Designing a helical minibinder against an Actinomycetes FMN-binding protein

The starting design was a helical minibinder of 65 residues: SKEAEAFIRQMAREFIAGLRKRPGNPEARGLARALEEFLKTLSGNPEDVQLFKEFSNFYAEIMKS

Its target was an FMN-binding domain-containing protein from Actinomycetes, or possibly one domain of it: MTGTATGRVSSTPYGPVQVAVTMVKGRITGIRALRTPTDAARSRQIAAMAVPRLTREALDAQGAGIDAVSGASYTSQGYVQSLQSALDRAGARAH

Computed backbone of the complex, before any changes:
Amino acid sequence: MTGTATGRVSSTPYGPVQVAVTMVKGRITGIRALRTPTDAARSRQIAAMAVPRLTREALDAQGAGIDAVSGASYTSQGYVQSLQSALDRAGARAH
Amino acid sequence: SKEAEAFIRQMAREFIAGLRKRPGNPEARGLARALEEFLKTLSGNPEDVQLFKEFSNFYAEIMKS
């Protein structure tokens, strides 16, 4: 599968998380955070720390089976859920 | 406390300076952004101290690479 798939929005107690995945020949080549928690200053601080690390982990793992970032459990969970849904959509399209 | 706040401000500024020496690293850019926002709301309360400990651990990991 080559192309971009957008994950479902994942709701967290601190706000929405949504990612899109770009794939080339079945490999993840990029992940873009389309939505992250922005309402509270603390939620923005946590997301700014966590999202780049989660992206690196997902690229290394080539999937959503990644570790949560310490201090960012809700953001990590939302990221993983949205990423998994994007990958599921990408896999359905590949057929 | 004012002592904890002052220490954290000093360390956060040093962390940001170090992270800025790695501009091609998205994790370093993200943590610097997080620390900049953190400085705007920092009061030295226990929640700030706990969050700073998490930032410090992350900083140490980035700087080892």

The binder laid its second and third helices against a helical stretch of the target and a neighbouring loop. In the middle, binder residues L31, A34, F55 and F58 gathered around target M49, while binder F38 and T41 met target Q45. Around them, acidic side chains formed salt bridges with the target's arginines: E27 with R53 and R56, E37 with R44, D48 with R42, and E61 with R53. Binder E54 reached the loop and hydrogen-bonded to target S70.

All structures and binding outcomes described here were predicted rather than measured. Each step introduced mutations into the template, meaning the best binder design up to that point.

Step 1. The mutations E27Q, A34E and T41A all fell in helix 2. E27 had paired with target R53 and R56, A34 had rested against target Q45, A48 and M49, and T41 had hydrogen-bonded to Q45. The variant was predicted to bind far more weakly than the template. It had no reliable placement on the target, so no new contacts could be read. Lost polar bonds and crowding at position 34 were both plausible causes.

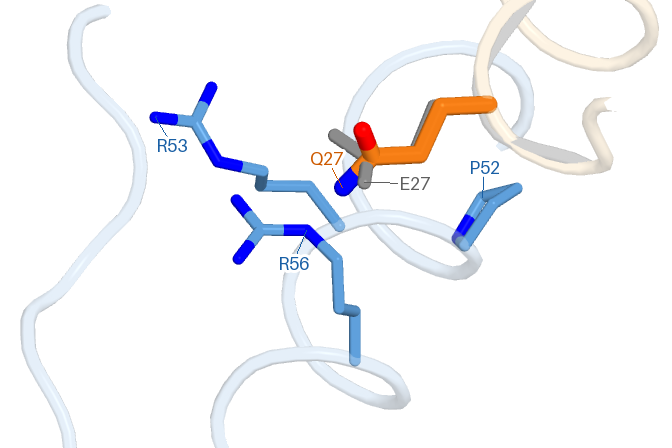
E27Q laid onto the template's pose, with the old side chain gray, the new one orange, and target P52, R53 and R56 blue. The close-ups each come from a single predicted structure, whose polar contacts are dashed; only those that persist from model to model count as bonds in the text.

Step 2. F38I and T41I replaced two partners of target Q45, and F58W enlarged the ring that lay against target M49 and R53. Computed binding went down sharply, and the pose became uncertain. Isoleucine could not supply threonine's hydrogen bond, and tryptophan may have fitted the phenylalanine site poorly.

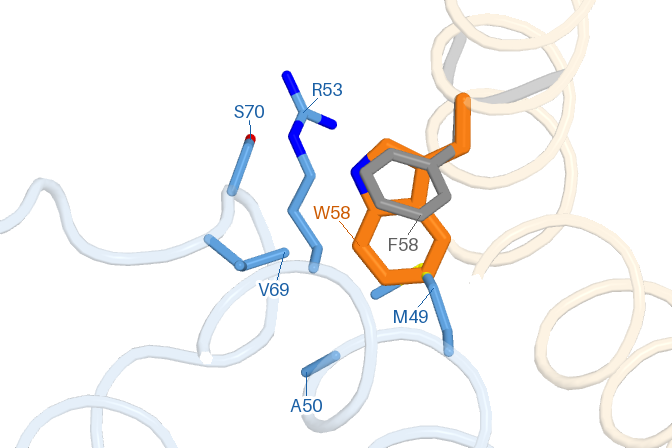
F58W overlaid on the template's pose, near target M49, R53 and V69.

Step 3. E27D shortened the acid serving target R53 and R56, L51M altered a contact with target R42, and F58H put a polar ring beside target M49. This design scored far below the template and yielded no dependable contacts. Aspartate kept the charge but perhaps lacked the reach, although either accompanying mutation could have been responsible.

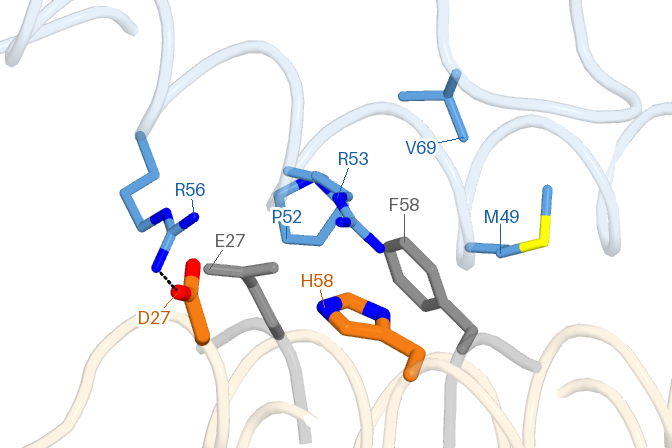
E27D and F58H with target M49, P52, R53, R56 and V69.

Step 4. Three acids became hydrophobic through E27L, D48V and E54V. They had engaged, respectively, target R53 and R56, target R42, and target S70. The combination was predicted to weaken binding greatly, and no clear complex emerged. None of the new side chains could form a salt bridge or hydrogen bond, but the step did not show which of those bonds mattered.

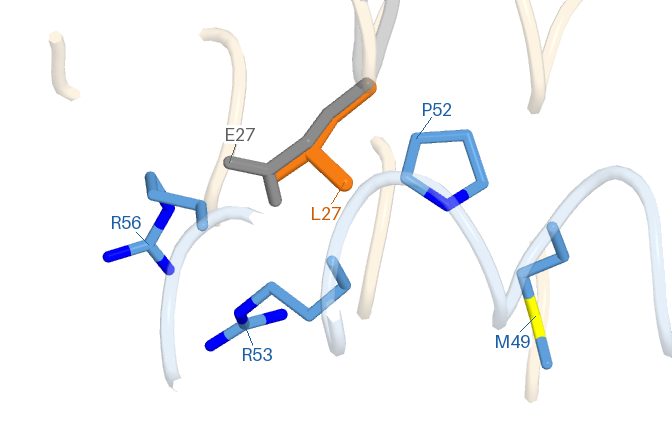
E27L in the template's pose, beside target M49, P52, R53 and R56.

Step 5. E27L was paired with T41S, which kept the hydroxyl offered to target Q45 but removed a methyl group. Besides its salt bridges, E27 had leaned on target P52. Predicted binding fell steeply, leaving the binder without a settled position. Because serine was the milder substitution, suspicion fell mainly on the loss of the glutamate.

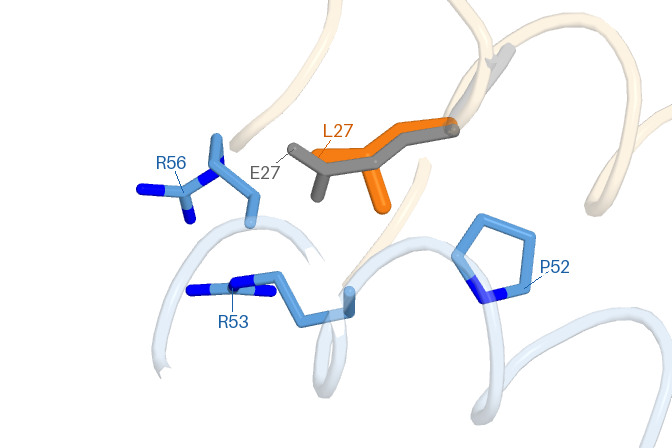
E27L superimposed on the template, with target P52, R53 and R56.

Step 6. In helix 3, E54D shortened the side chain that reached target S70 and G71, while F58M exchanged the ring against target M49 and R53 for a flexible chain. The pair scored far below the template, with no trustworthy pose. Charge and hydrophobic character had both been conserved, which suggested that length or shape mattered at one or both sites.

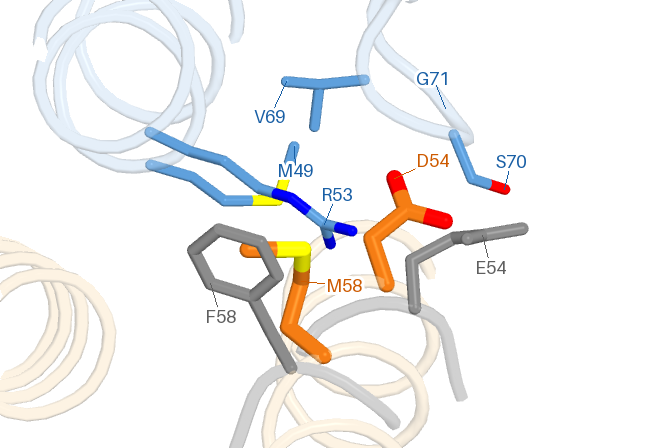
F58M and E54D with target M49, R53, V69, S70 and G71.

Step 7. F38T and F58D replaced two phenylalanines, the first lying on target Q45 and the second on target M49 and R53. Much weaker binding was predicted, and the interface could no longer be defined. An aspartate might in principle have paired with R53, but any such gain was probably outweighed by the loss of aromatic packing.

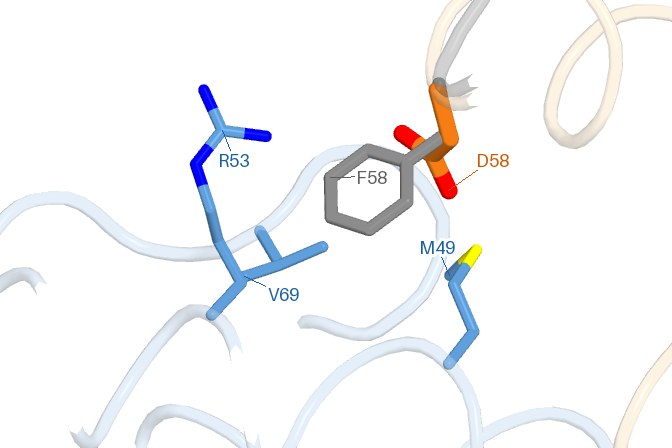
F58D laid onto the template's pose, near target M49, R53 and V69.

Step 8. A32E in helix 2 and S43K in the following loop added charges at positions that had no consistent contact with the target. The variant was predicted to bind more tightly, and it became the template, carrying both mutations forward. Neither new residue engaged the target steadily, so direct contacts did not explain the gain. An effect on the binder's own fold was one possibility.

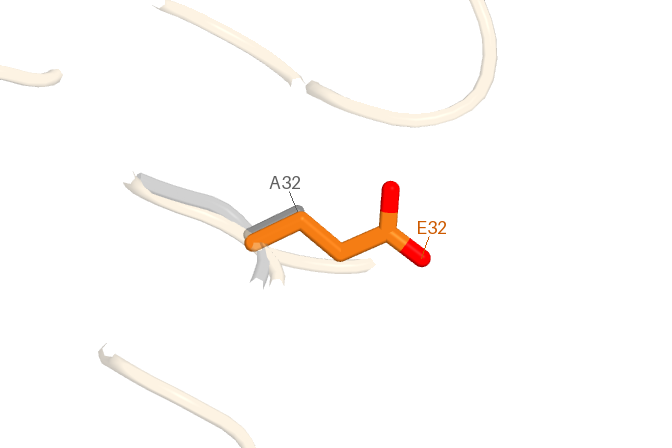
A32E, with no target residue close enough to be drawn.

Step 9. E27K reversed the charge facing target R53 and R56, and A34E enlarged a small residue against target Q45, A48 and M49. F58A removed a ring that, in this template, touched target V69 as well as M49 and R53. Computed binding dropped far below that of the template, and no convincing pose remained. Repulsion, crowding and lost packing could each have contributed.

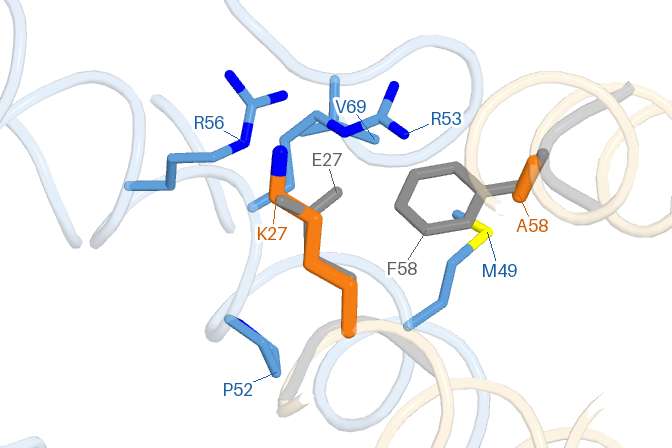
E27K and F58A overlaid on the template, with target M49, R53, R56 and V69.

Step 10. E27M put a neutral chain in place of the acid at target R53 and R56, and A34R put a long cation where alanine had met target Q45, A48 and M49. Together they were predicted to weaken binding severely. The binder could not be placed with confidence. Removing an acid and adding a base probably suited this arginine-rich surface poorly, and arginine, like glutamate before it, may have been too large for position 34.

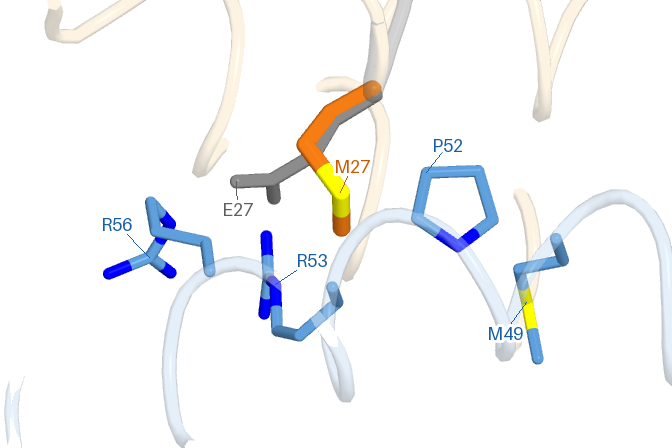
E27M in the template's pose, near target M49, P52, R53 and R56.

Step 11. D48W and E61N changed acids near opposite ends of helix 3, which had formed salt bridges with target R42 and R53, respectively. The result scored far below the template and gave no reliable contacts. The shorter, neutral asparagine may have failed to hold R53, or the bulky tryptophan may have been hard to accommodate.

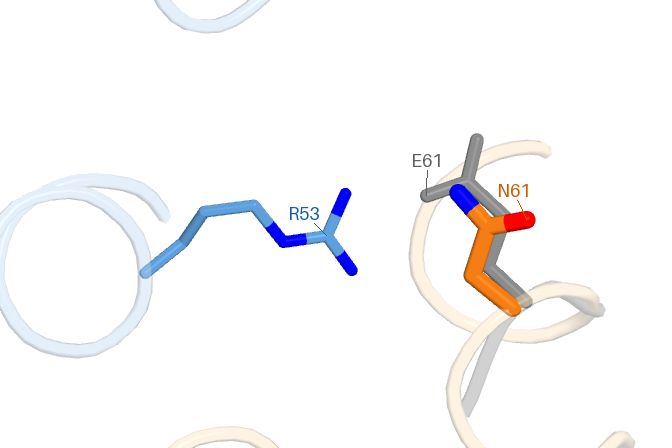
E61N superimposed on the template, beside target R53.

Step 12. E27Y and L51W introduced large aromatic side chains. E27 had bridged target R53 and R56, whereas L51 only grazed target R42, Q45 and I46 in this template. The design was predicted to bind much more weakly, and its placement was unresolved. Aromatic rings can stack against arginine, but here they apparently did not make up for the lost charge pairing.

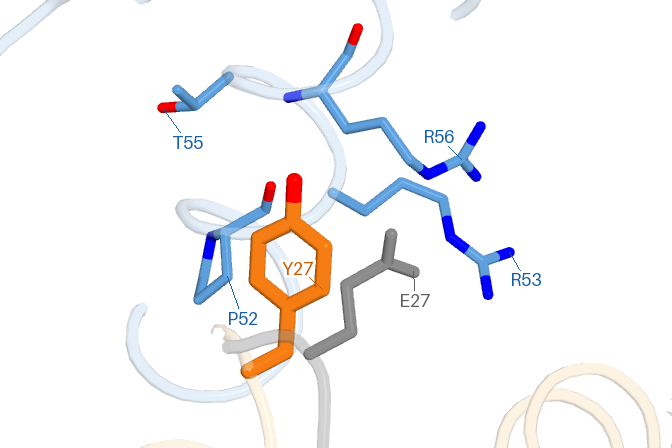
E27Y laid onto the template's pose, with target P52, R53, T55 and R56.

Step 13. Helix 3 received D48P, L51I and E61L. The two acids had paired with target R42 and R53, and L51 had brushed target R42, Q45 and I46. Computed binding went down by a wide margin, with no credible pose. Proline and the beta-branched isoleucine may have disturbed the helix, and the salt bridge from position 61 was again forfeited.

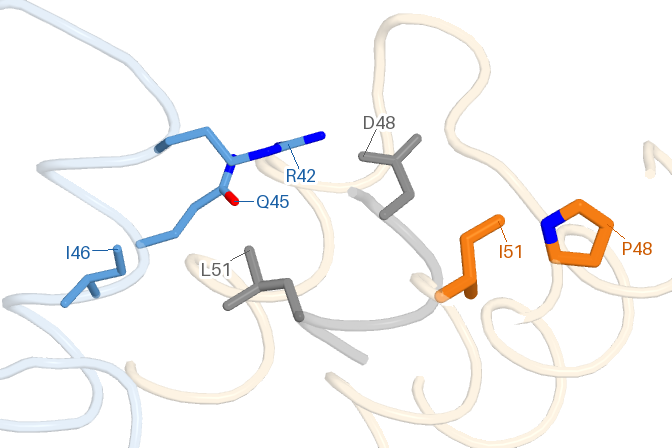
L51I and D48P overlaid on the template, near target R42, Q45 and I46.

Step 14. E27Q neutralized the partner of target R53 and R56, L31E placed a charge where leucine had covered target M49, and E54D shortened the link to target S70. The three were predicted to weaken binding greatly, and no firm interface was found. Burying a carboxylate against methionine was likely to be costly, though both other mutations had already appeared in low-scoring designs.

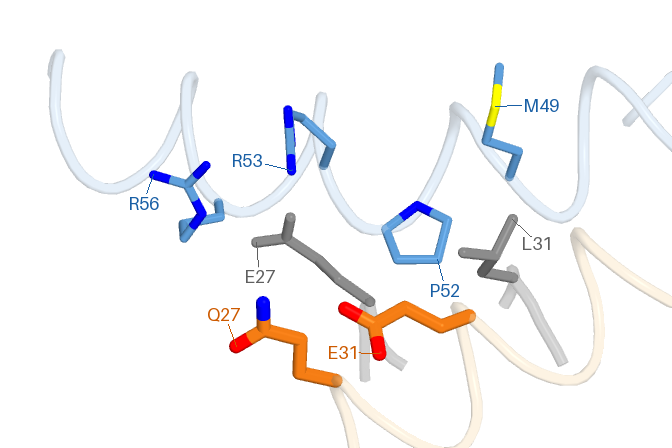
E27Q and L31E in the template's pose, with target M49, P52, R53 and R56.

Step 15. L51I reshaped a light contact with target R42, Q45 and I46, and E54Y replaced the glutamate that bonded to target S70 and lay against G71. This variant scored far below the template and lacked a well-defined pose. Tyrosine was the larger change and may have fitted the target loop badly, but a cost from isoleucine could not be excluded.

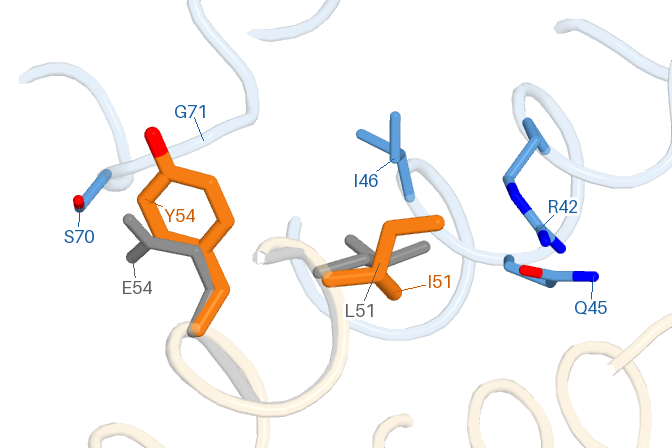
E54Y and L51I superimposed on the template, with target R42, Q45, I46, S70 and G71.

Step 16. P26F, E27L and D48W added hydrophobic bulk at both ends of the interface. P26 had only skimmed target P52, while E27 had paired with target R53 and R56, and D48 with target R42. Predicted binding was far weaker, and new contacts could not be assigned. The added nonpolar surface seemed no substitute for glutamate at position 27.

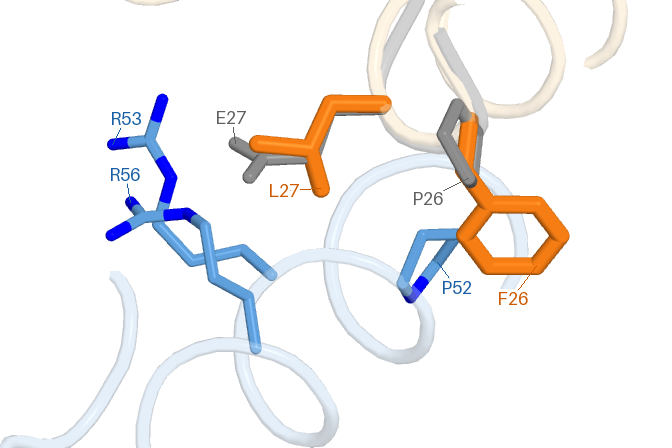
E27L and P26F laid onto the template's pose, near target P52, R53 and R56.

Step 17. D48T, Q50D and A60S all lay in helix 3. D48 had formed the salt bridge with target R42, while Q50 and A60 had made no lasting target contact. Computed binding went up greatly, and all three mutations passed into the new template. None of the new side chains held a steady contact. Elsewhere, binder L51 gained packing against target I46 and binder E37 against target R44, while binder A34 lost its contact with target M49. A small resettling of the helices may have produced the gain, but no single mutation could be credited. The salt bridge to R42 was dispensable, at least in this combination.

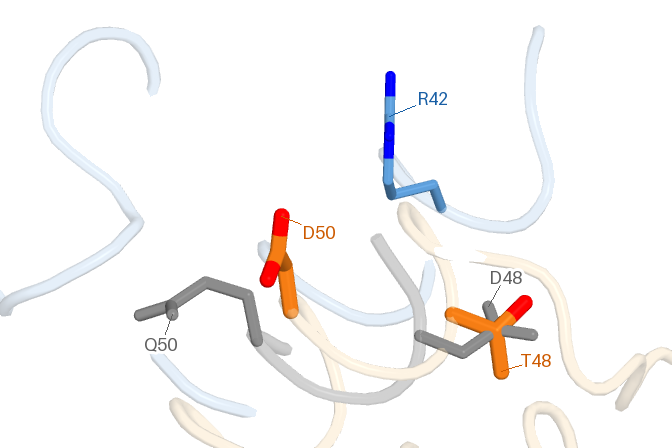
D48T and Q50D with target R42.

Step 18. E47L replaced an acid in marginal contact with target R42, and F58A removed the ring lying against target M49, R53 and V69. The variant was predicted to bind far more weakly than the template and had no dependable pose. Lost aromatic packing was the likelier cause, since F58 had been much more involved in the interface than E47.

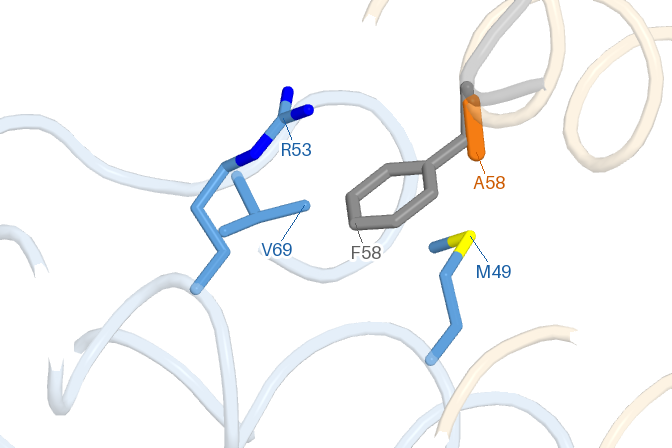
F58A overlaid on the template, with target M49, R53 and V69.

The best design was the template from step 17, which carried A32E, S43K, D48T, Q50D and A60S. It had a confidently modelled interface and was predicted to bind far more tightly than the starting design.

Its sequence was: SKEAEAFIRQMAREFIAGLRKRPGNPEARGLERALEEFLKTLKGNPETVDLFKEFSNFYSEIMKS

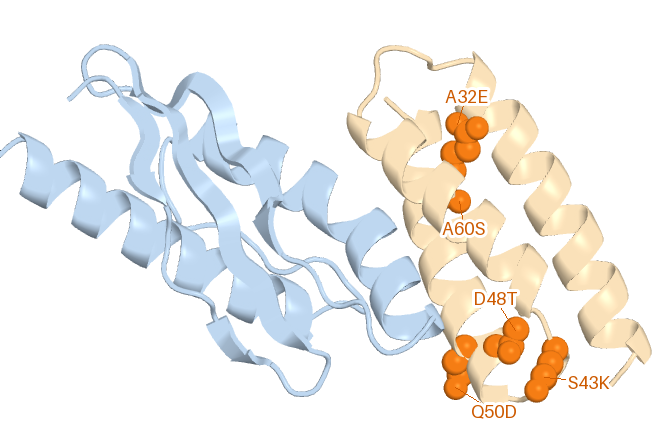
The final complex, with the target pale blue, the binder pale orange, and side chains that differ from the start as orange spheres.

For this target, the predictions favored a hydrophobic centre bordered by long acidic side chains. At the centre, binder L31, F55 and F58 enclosed target M49, with F58 also reaching target R53 and V69, and binder L51 lay against target R42 and I46. Target Q45 was met by the binder's small A34, aromatic F38 and hydrogen-bonding T41. At the border, glutamates supplied the polar links: E27 to target R53 and R56, E61 to target R53, E37 to target R44, and E54 to target S70.

The predictions disfavored designs that shortened or neutralized binder E27 or E54, removed the charge of E61, replaced F38, T41, L51 or F58, or put charged residues at positions 31 or 34. Since mutations always came in groups, each of these preferences remained an inference. Binder position 48 did not need an acid and accepted threonine, whereas valine, tryptophan and proline appeared there only in low-scoring designs. Computed binding improved only when the central packing and the bridging glutamates were kept and the changes lay at the edge of the interface or outside it.